Client: The target is the KIND domain of human protein spire homolog 2.

Target sequence: LSLEEVLKAYEQPLNEEQAWAVCFQGCRGLRGSPGRRLRDTGDLLLRGDGSVGAREPEAAEPATMVVPLASSEAQTVQSLGFAIYRALDWGLDESEERELSPQLERLIDLMANNDSEDSGCGAADEGYGGPEEEEEAEGVPRSVRTFAQAMRLCAARLTDPRGAQAHYQAVCRALFVETLEL

Starting binder: SEEVIREHLERGERIVSIIRKLIENGYSPEQIREFRIRRMKALGRSFERQLAAALGGLDAEEAERRAREARALLMAYFEARIDRVFEEAAQ

This is the structural model for those sequences.
Amino acid sequence: LSLEEVLKAYEQPLNEEQAWAVCFQGCRGLRGSPGRRLRDTGDLLLRGDGSVGAREPEAAEPATMVVPLASSEAQTVQSLGFAIYRALDWGLDESEERELSPQLERLIDLMANNDSEDSGCGAADEGYGGPEEEEEAEGVPRSVRTFAQAMRLCAARLTDPRGAQAHYQAVCRALFVETLEL
Amino acid sequence: SEEVIREHLERGERIVSIIRKLIENGYSPEQIREFRIRRMKALGRSFERQLAAALGGLDAEEAERRAREARALLMAYFEARIDRVFEEAAQ
């Protein structure tokens, strides 16, 4: 199931815990794949075991909506942050307002706003000697450029961060199962 | 109230920055427009609500009126910034 199919079946946006889980599991799954930009929620696949990955482009996809497939890790993280924003706003009309918790909004802002150095030339050679970890005097990151950074932040918000993998996998599995039952 | 203003100015700057990056990454005009509408609306409503609450030393009607006026200025500022971003990208 794509995340877009999930949203259409529910006819409502993700709740915040689901967004945290899709972020964590998406980072985990995309980390094992060649870098590519996600165009929207349709490019994220939820699987029955709670894993999340990238959808393979269809051969007959419309040319009017083309995002370069090759990207740095930072660019892929950026696109995941945007896709999560779209999922949190999905189906809301103009009169509806959703106020996100500060922690979640901060994370996806940092992902979507990361300062990627790649402008799209020679993607295979980029990012190997990239910037060091970004640190602030307060220990708050200025951007989130790697899947590992995003996963650490998702885990850090939990009462027991060491249980993050099991917890977020279970949330995504439940989302998948519940969607099939619709 | 100065804290509320600063927080929402920072939030508006992040919205502008995300839109710039979406343009750079080739997202469709429709995706960007939808993002802009929703994020700007959320910004404006949050600003109006929090500013009205911060002006609690005034009577409630006056505080709400001033918050609506301030919201209009904030929205005009960031909508113009976003228009500029699109104009620059068209170069």
């Amino acid at each position: 199931l794509s995340l877009e199919e999930v949203l259409k079946a529910y006819e409502q946006p993700l709740n915040e815990e689901q967004a945290w889980a899709v972020c964590f599991q998406g980072c985990r799954g995309l980390r094992g794949s060649p870098g590519r930009r996600l165009r929207d929620t349709g490019d994220l696949l939820l699987r029955g075991d709670g894993s999340v990955g990238a959808r393979e482009p269809e051969a007959a996809e419309p040319a009017t909506m083309v995002v370069p497939l090759a990207s740095s890790e930072a660019q892929t993280v950026q696109s995941l942050g945007f896709a999560i924003y779209r999922a949190l706003d999905w189906g809301l009309d103009e009169s509806e307002e959703r106020e996100l918790s500060p922690q979640l909004e901060r994370l996806i802002d940092l992902m979507a706003n990361n300062d990627s150095e790649d402008s799209g030339c020679g993607a295979a050679d980029e990012g190997y000697g990239g910037p060091e970890e970004e640190e602030e005097a307060e220990g708050v990151p200025r951007s989130v450029r790697t899947f590992a950074q995003a996963m650490r932040l998702c885990a850090a918000r939990l009462t027991d961060p060491r249980g993050a993998q099991a917890h977020y996998q279970a949330v995504c599995r439940a989302l998948f199962v519940e969607t099939l039952e619709l | 109230s100065e804290e509320v203003i600063r927080e929402h100015l920072e939030r508006g700057e992040r919205i502008v920055s995300i839109i710039r990056k979406l343009i750079e990454n080739g997202y469709s005009p429709e995706q960007i427009r939808e993002f802009r509408i929703r994020r700007m609306k959320a910004l404006g409503r949050s600003f109006e609500r929090q500013l009205a609450a911060a002006l609690g030393g005034l009577d409630a009607e006056e505080a709400e009126r001033r918050a609506r006026e301030a919201r209009a200025l904030l929205m005009a500022y960031f909508e113009a910034r976003i228009d500029r971003v699109f104009e620059e990208a068209a170069q």

Consultant: The structures and binding outcomes here are all computed predictions, not measurements.

Client: The first step is p.Ile18Asp. Ile18, in binder helix 1, rests against target Ala112 and Asn113. Is the variant a weaker or stronger partner?

Consultant: Far weaker, the prediction says, with no reliable bound arrangement. A charge is probably unwelcome where a nonpolar side chain sat. The starting binder remains the working design.

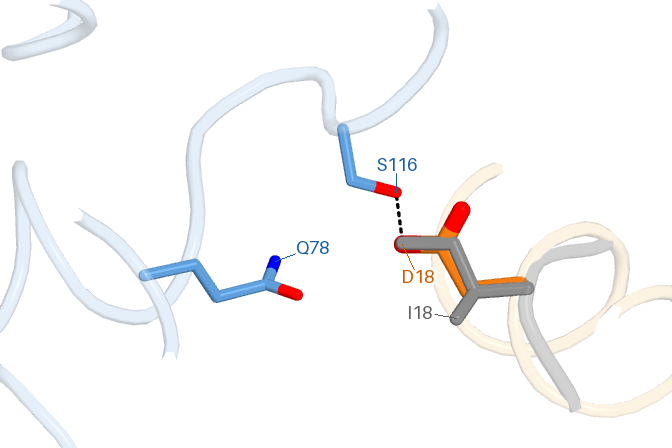
Edit p.Ile18Asp, with the old binder laid onto the new pose, the old side chain gray, the new one orange, and target Gln78 and Ser116 blue. Here and below, any dashes link polar atoms that lie close in one sampled model; some don't hold up in repeat predictions, and the text doesn't count them.

Client: What does p.Ile18Met, at the same spot, do to affinity?

Consultant: It raises predicted affinity and enters the working design. Met18 keeps both contacts, reaches target Phe82 and makes a backbone hydrogen bond to target Asn113. Binder Arg38 also gains a bond to the backbone of target Glu96. The longer, flexible side chain may fit this patch better.

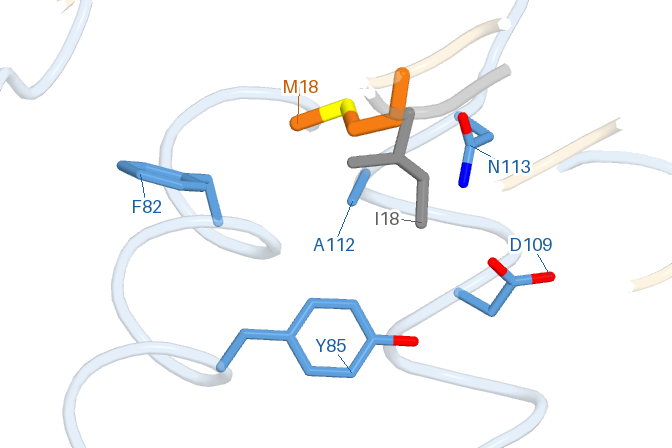
Edit p.Ile18Met with target Phe82, Tyr85, Asp109, Ala112 and Asn113.

Client: In p.Ser17Gly + p.Glu34Gln + p.Leu73Ala, binder Ser17 grazes target Asn113, Glu34 in helix 2 forms a salt bridge with target Arg86, and Leu73 in helix 3 has no lasting contact. Does the variant bind more tightly?

Consultant: No, predicted binding is essentially unchanged, and the edits are dropped. Gln34 hydrogen-bonds to target Arg86. Binder Arg14 loses its salt bridge to target Asp109 while binder Glu7 gains one to target Arg106, so the changes may cancel.

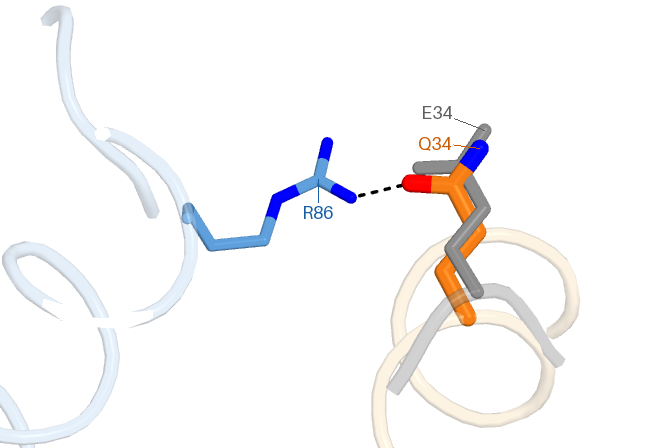
Edit p.Glu34Gln with target Arg86.

Client: Next is p.Arg14Trp + p.Ser17Gly + p.Met18Val. Binder Arg14 pairs with target Asp109, Ser17 skims target Asn113, and Met18 touches target Phe82, Ala112 and Asn113. A weaker or stronger partner?

Consultant: Much weaker in the prediction, so it is set aside. No convincing complex forms. Replacing a salt bridge with a bulky ring could contribute, but the edits cannot be separated.

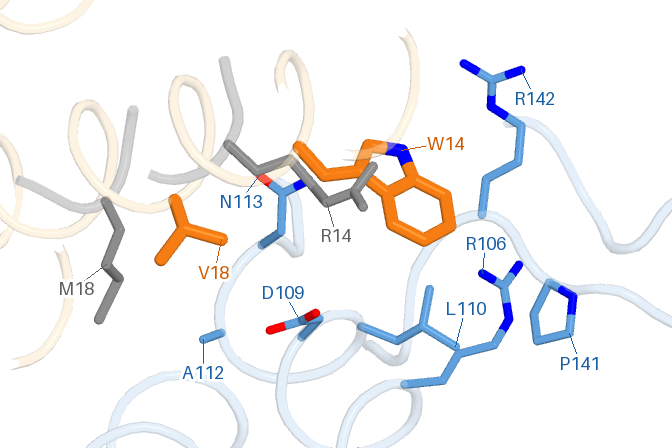
Edits p.Arg14Trp + p.Met18Val with target Arg106, Asp109, Ala112 and Asn113.

Client: Binder Arg39, in helix 2, lies against target Tyr85 and forms a salt bridge with target Asp89. What does p.Arg39Tyr do to affinity?

Consultant: It sharply reduces predicted affinity and leaves the binder's placement uncertain. Tyrosine cannot supply the positive charge this acidic site seems to need. Arg39 stays.

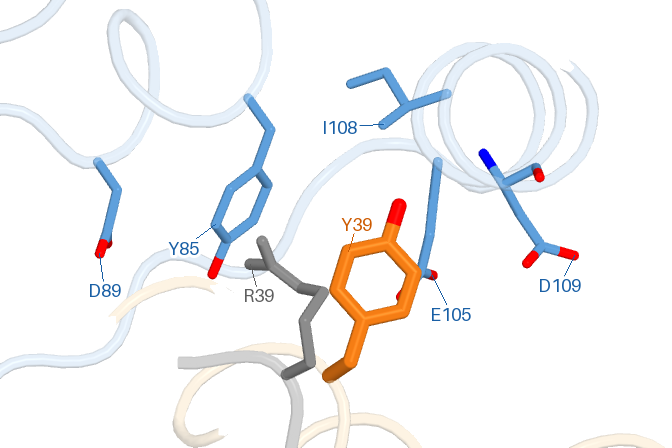
Edit p.Arg39Tyr with target Tyr85, Asp89 and Glu105.

Client: Take p.Met18Thr + p.Lys21Leu + p.Asn25Trp, all in helix 1. Met18 covers the patch by target Phe82, Lys21 hydrogen-bonds to the backbone of target Asn114, and Asn25 to target Arg37. Is binding tighter?

Consultant: No, modelled binding is far weaker, with no dependable pose, and nothing is kept. Lost packing, lost hydrogen bonds or tryptophan's bulk could each be responsible.

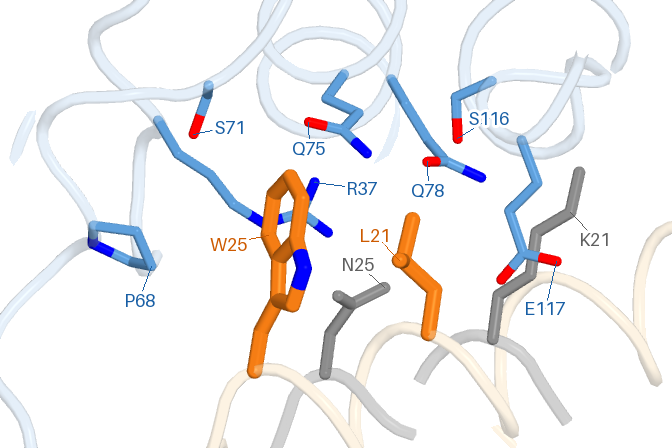
Edits p.Lys21Leu + p.Asn25Trp with target Arg37, Gln75, Gln78 and Ser116.

Client: Leu22, in binder helix 1, touches target Phe82, and binder Glu34 pairs with target Arg86. Is p.Leu22Met + p.Glu34Gln a weaker or stronger partner?

Consultant: Far weaker, as computed, and it is dropped. The binder finds no settled position, so contacts cannot explain why such mild substitutions cost so much.

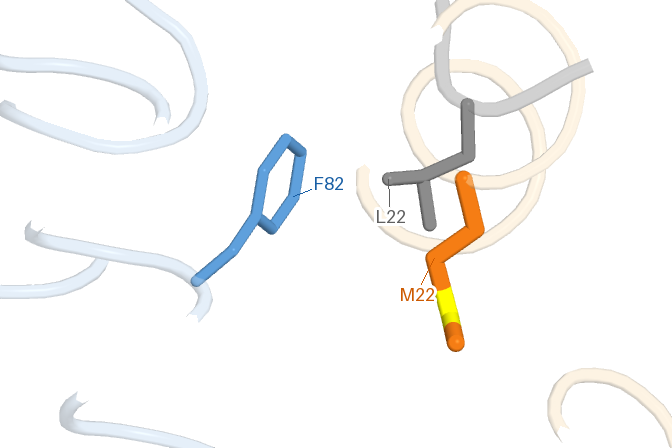
Edit p.Leu22Met with target Phe82.

Client: What does p.Met18Leu + p.Asn25Lys do to affinity? Met18 meets target Phe82, Ala112 and Asn113, and Asn25 bonds to target Arg37.

Consultant: It greatly reduces expected affinity, with no credible docking, so the working design stands. Lysine may be repelled by target Arg37, though leucine's branched shape could also matter.

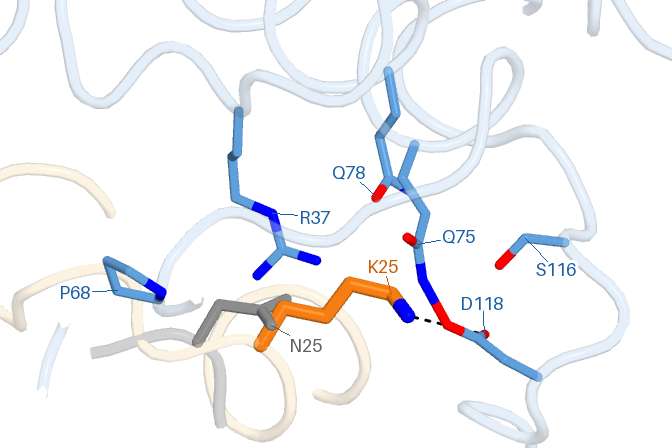
Edit p.Asn25Lys with target Arg37, Gln75 and Gln78.

Client: Binder Lys21 bonds to the backbone of target Asn114. Does p.Lys21Thr alone give tighter binding?

Consultant: No, predicted binding is much weaker, and no clear pose emerges. Threonine is short, uncharged and less suited to a helix, any of which might hurt. Lys21 is retained.

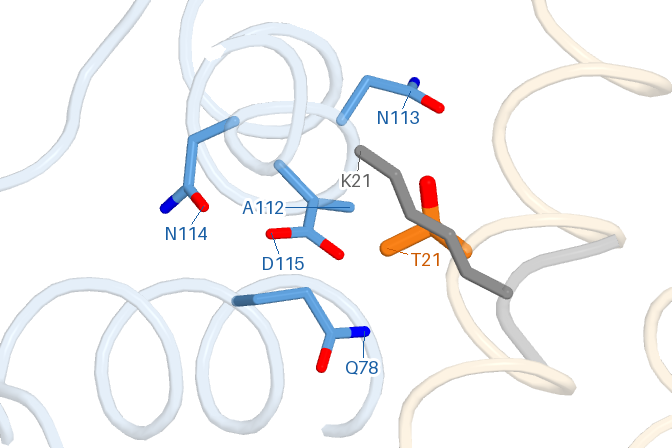
Edit p.Lys21Thr with target Gln78, Asn113, Asn114 and Asp115.

Client: In p.Asn25Arg + p.Ala42Ile + p.Arg49Leu, Asn25 bonds to target Arg37. Along binder helix 2, Ala42 brushes target Glu97 and Glu105, and Arg49 pairs with target Glu99. Weaker or stronger?

Consultant: Far weaker by prediction, without a trustworthy complex, so these edits go no further. Charge repulsion, crowding and a lost salt bridge are all plausible causes.

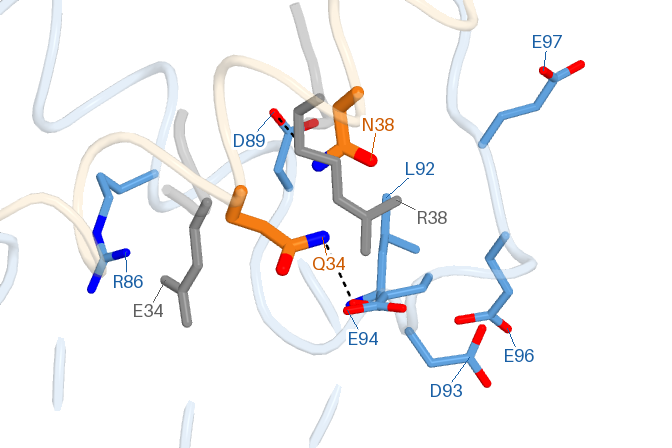
Edits p.Glu34Gln + p.Arg38Asn with target Arg86, Asp89, Leu92 and Glu94.

Client: One step belongs just before that one: p.Met18Val + p.Glu34Gln + p.Arg38Asn, on the same working design. Met18 reaches target Phe82, Glu34 pairs with target Arg86, and Arg38 touches target Asp89 and bonds to the target backbone at Leu92, Asp93 and Glu96. What happens to affinity?

Consultant: Predicted affinity probably falls, and the edits are not kept. Val18 misses target Phe82, Gln34 turns to the backbone of target Leu92, and Asn38 hydrogen-bonds to target Asp89. Binder Arg14 also loses target Asp109, so weaker charge pairing may contribute.

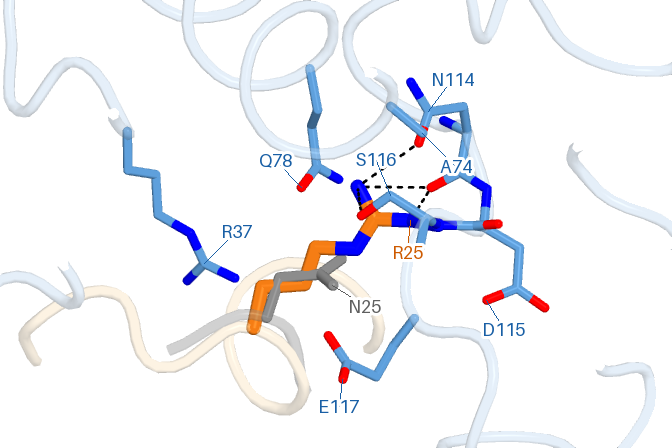
Edit p.Asn25Arg, with the old binder laid onto the new pose, beside target Arg37, Gln78 and Asp115.

Client: In binder helix 2, Glu34 pairs with target Arg86, and Lys41 bonds to the backbone of target Glu94. Does p.Glu34Tyr + p.Lys41Gln bind more tightly?

Consultant: No, computed binding is far weaker, with no reliable placement, and both edits are dropped. Each removes a charge that complements the nearby target surface, so either could matter.

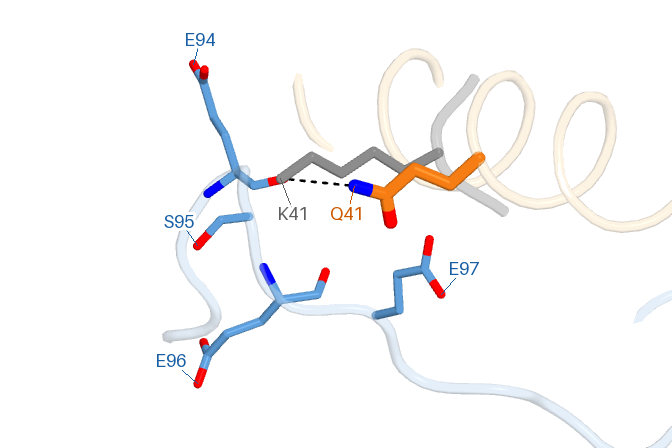
Edit p.Lys41Gln with target Glu94, Ser95, Glu96 and Glu97.

Client: Gln31, in binder helix 2, hydrogen-bonds to target Asp40 and the backbone of target Arg39, and touches target Phe82. Is p.Gln31Glu a weaker or stronger partner?

Consultant: Much weaker, the prediction suggests, with no well-defined complex. Glutamate loses the amide's hydrogen-bond donor and probably repels target Asp40. Gln31 stays.

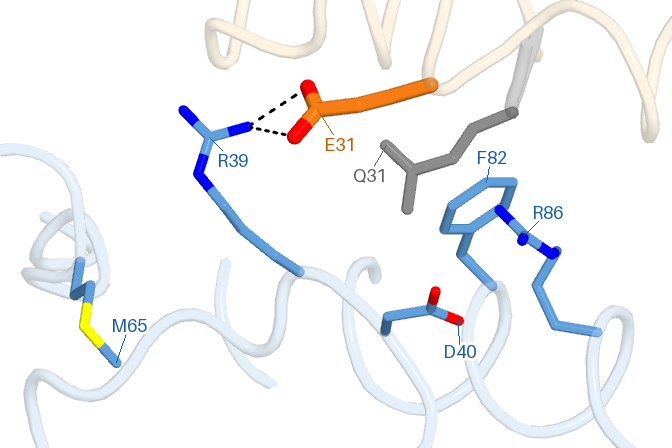
Edit p.Gln31Glu with target Arg39, Asp40 and Phe82.

Client: What does p.Met18Val + p.Leu22Met + p.Arg38Asn do to affinity? Met18 and Leu22 both touch target Phe82, while Arg38 lies against target Asp89 and bonds to the loop beyond it.

Consultant: It raises predicted affinity, giving a new working design. Val18 and Met22 both meet target Phe82, and Asn38 rests on target Asp89. Binder Gln31 loses its earlier contacts, but binder Arg39 gains a bond to the target backbone at Arg98, as binder Lys41 does at Asp93 and Glu96. A smaller residue 38 may let its neighbours engage that loop, though no single edit can take the credit.

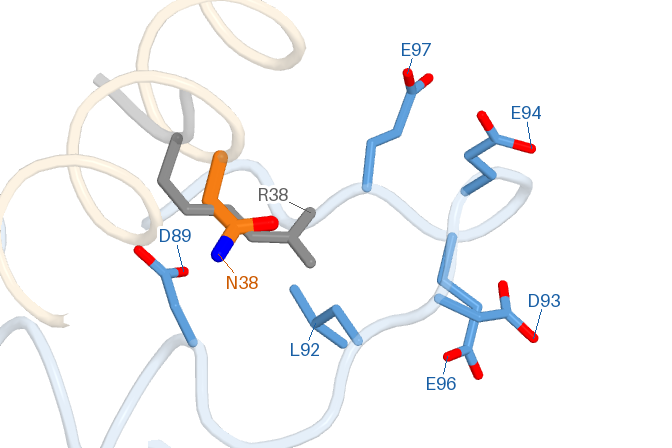
Edit p.Arg38Asn with target Asp89, Leu92, Asp93 and Glu96.

Client: Binder Lys21 now touches target Asn113, Gly26 in the binder's loop grazes target Val66 and Val67, and Gln31 leans on target Arg86. Does p.Lys21Asn + p.Gly26Met + p.Gln31Tyr bind more tightly?

Consultant: No, modelled binding is slightly weaker, so it is not adopted. Asn21 contacts target Gln78, Phe82 and Ala112, Met26 meets target Val66, and Tyr31 bonds to the target backbone at Phe82 and Ala83. These added contacts do not explain the dip.

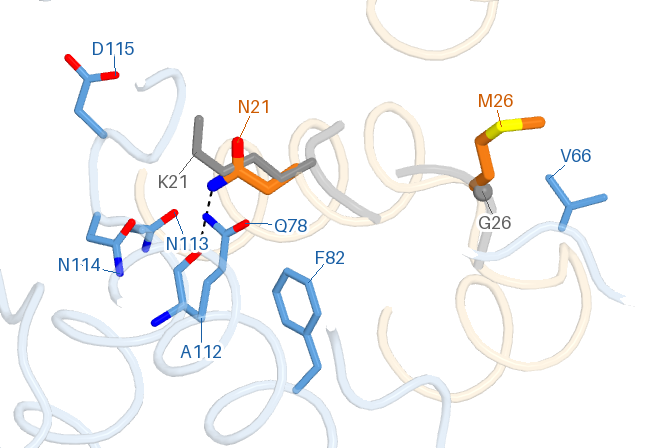
Edits p.Lys21Asn + p.Gly26Met with target Val66, Gln78, Phe82 and Ala112.

Client: Tyr27, in the binder's loop, touches target Arg37, Arg39, Val67 and Phe82 and bonds to the backbone of target Leu38. Ser46, in helix 2, hydrogen-bonds to target Glu99. Is p.Tyr27Leu + p.Ser46Arg weaker or stronger?

Consultant: Stronger, as predicted, and both edits join the working design. Leu27 keeps only target Phe82, while Arg46 forms a salt bridge with target Glu99. Binder Val18 picks up target Ala112 and Asn113, and binder Lys21 reaches target Phe82. The added charge pair, a better-seated helix 1, or both may account for it.

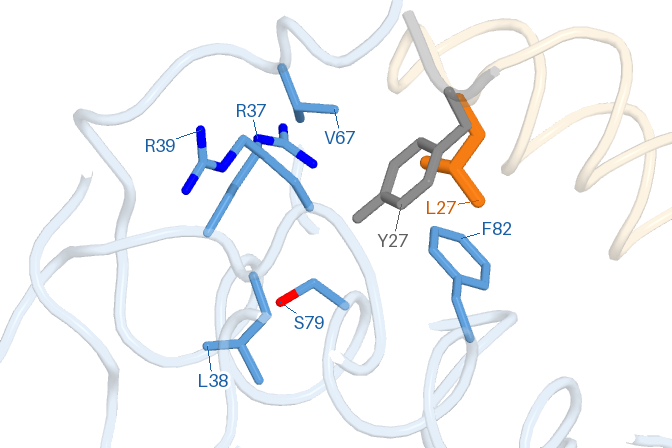
Edit p.Tyr27Leu with target Arg37, Leu38, Arg39, Val67 and Phe82.

Client: Binder Glu34 still pairs with target Arg86. What does p.Glu34Gln alone do to affinity?

Consultant: It reduces predicted affinity, so Glu34 stays. The salt bridge becomes a hydrogen bond, and binder Val18 and Lys21 lose contacts with target Asn113. The charge seems useful here, although the same edit was part of a neutral step earlier, so its cost may depend on context.

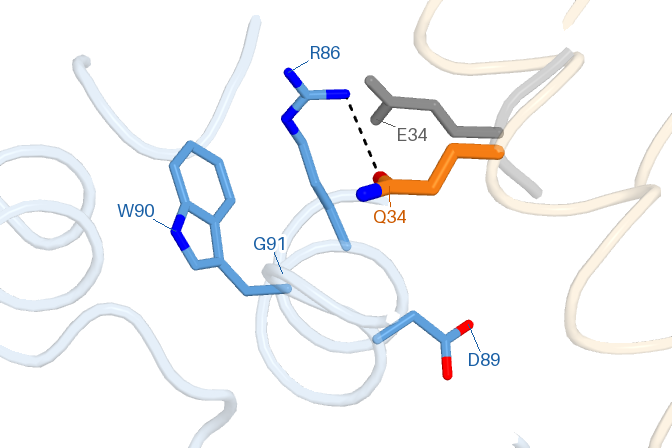
Edit p.Glu34Gln with target Arg86, Asp89 and Trp90.

Client: Which design comes out best overall?

Consultant: The one carrying p.Ile18Val + p.Leu22Met + p.Tyr27Leu + p.Arg38Asn + p.Ser46Arg. It is predicted to bind far better than the start, with a confidently modelled interface.

Final sequence: SEEVIREHLERGERIVSVIRKMIENGLSPEQIREFRINRMKALGRRFERQLAAALGGLDAEEAERRAREARALLMAYFEARIDRVFEEAAQ

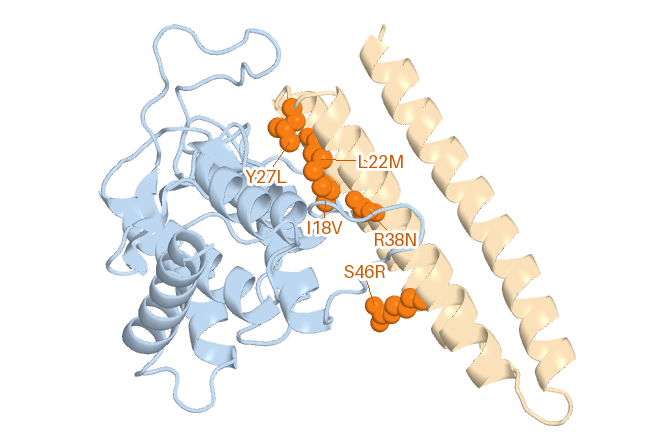
The whole final complex, with the target pale blue, the binder pale orange and side chains that differ from the start as orange spheres.

Client: What does this target want from a binder?

Consultant: The predictions favor nonpolar side chains at binder positions 18, 22 and 27, gathered around target Phe82, with binder Phe35 against target Tyr85. They also favor positive charges facing the target's acidic residues: binder Arg11 and Arg14 at target Asp109, binder Arg39 at target Asp89 and Glu105, and binder Lys41, Arg45, Arg46 and Arg49 along the target loop from Asp93 to Glu99. Binder Glu34 supplies the opposite charge for target Arg86, Lys21 reaches target Asp115, and neutral Asn25 bonds to target Arg37 and Gln78.

Single edits argue against an acid at binder position 18 or 31, threonine at 21, tyrosine at 39 and, less severely, glutamine at 34. Bulky or positive residues at 25 look unfavorable, though only in combined steps. Val18, Met22 and Asn38 improve predicted binding together, yet each also appears in a losing combination, so the predictions support them as a set.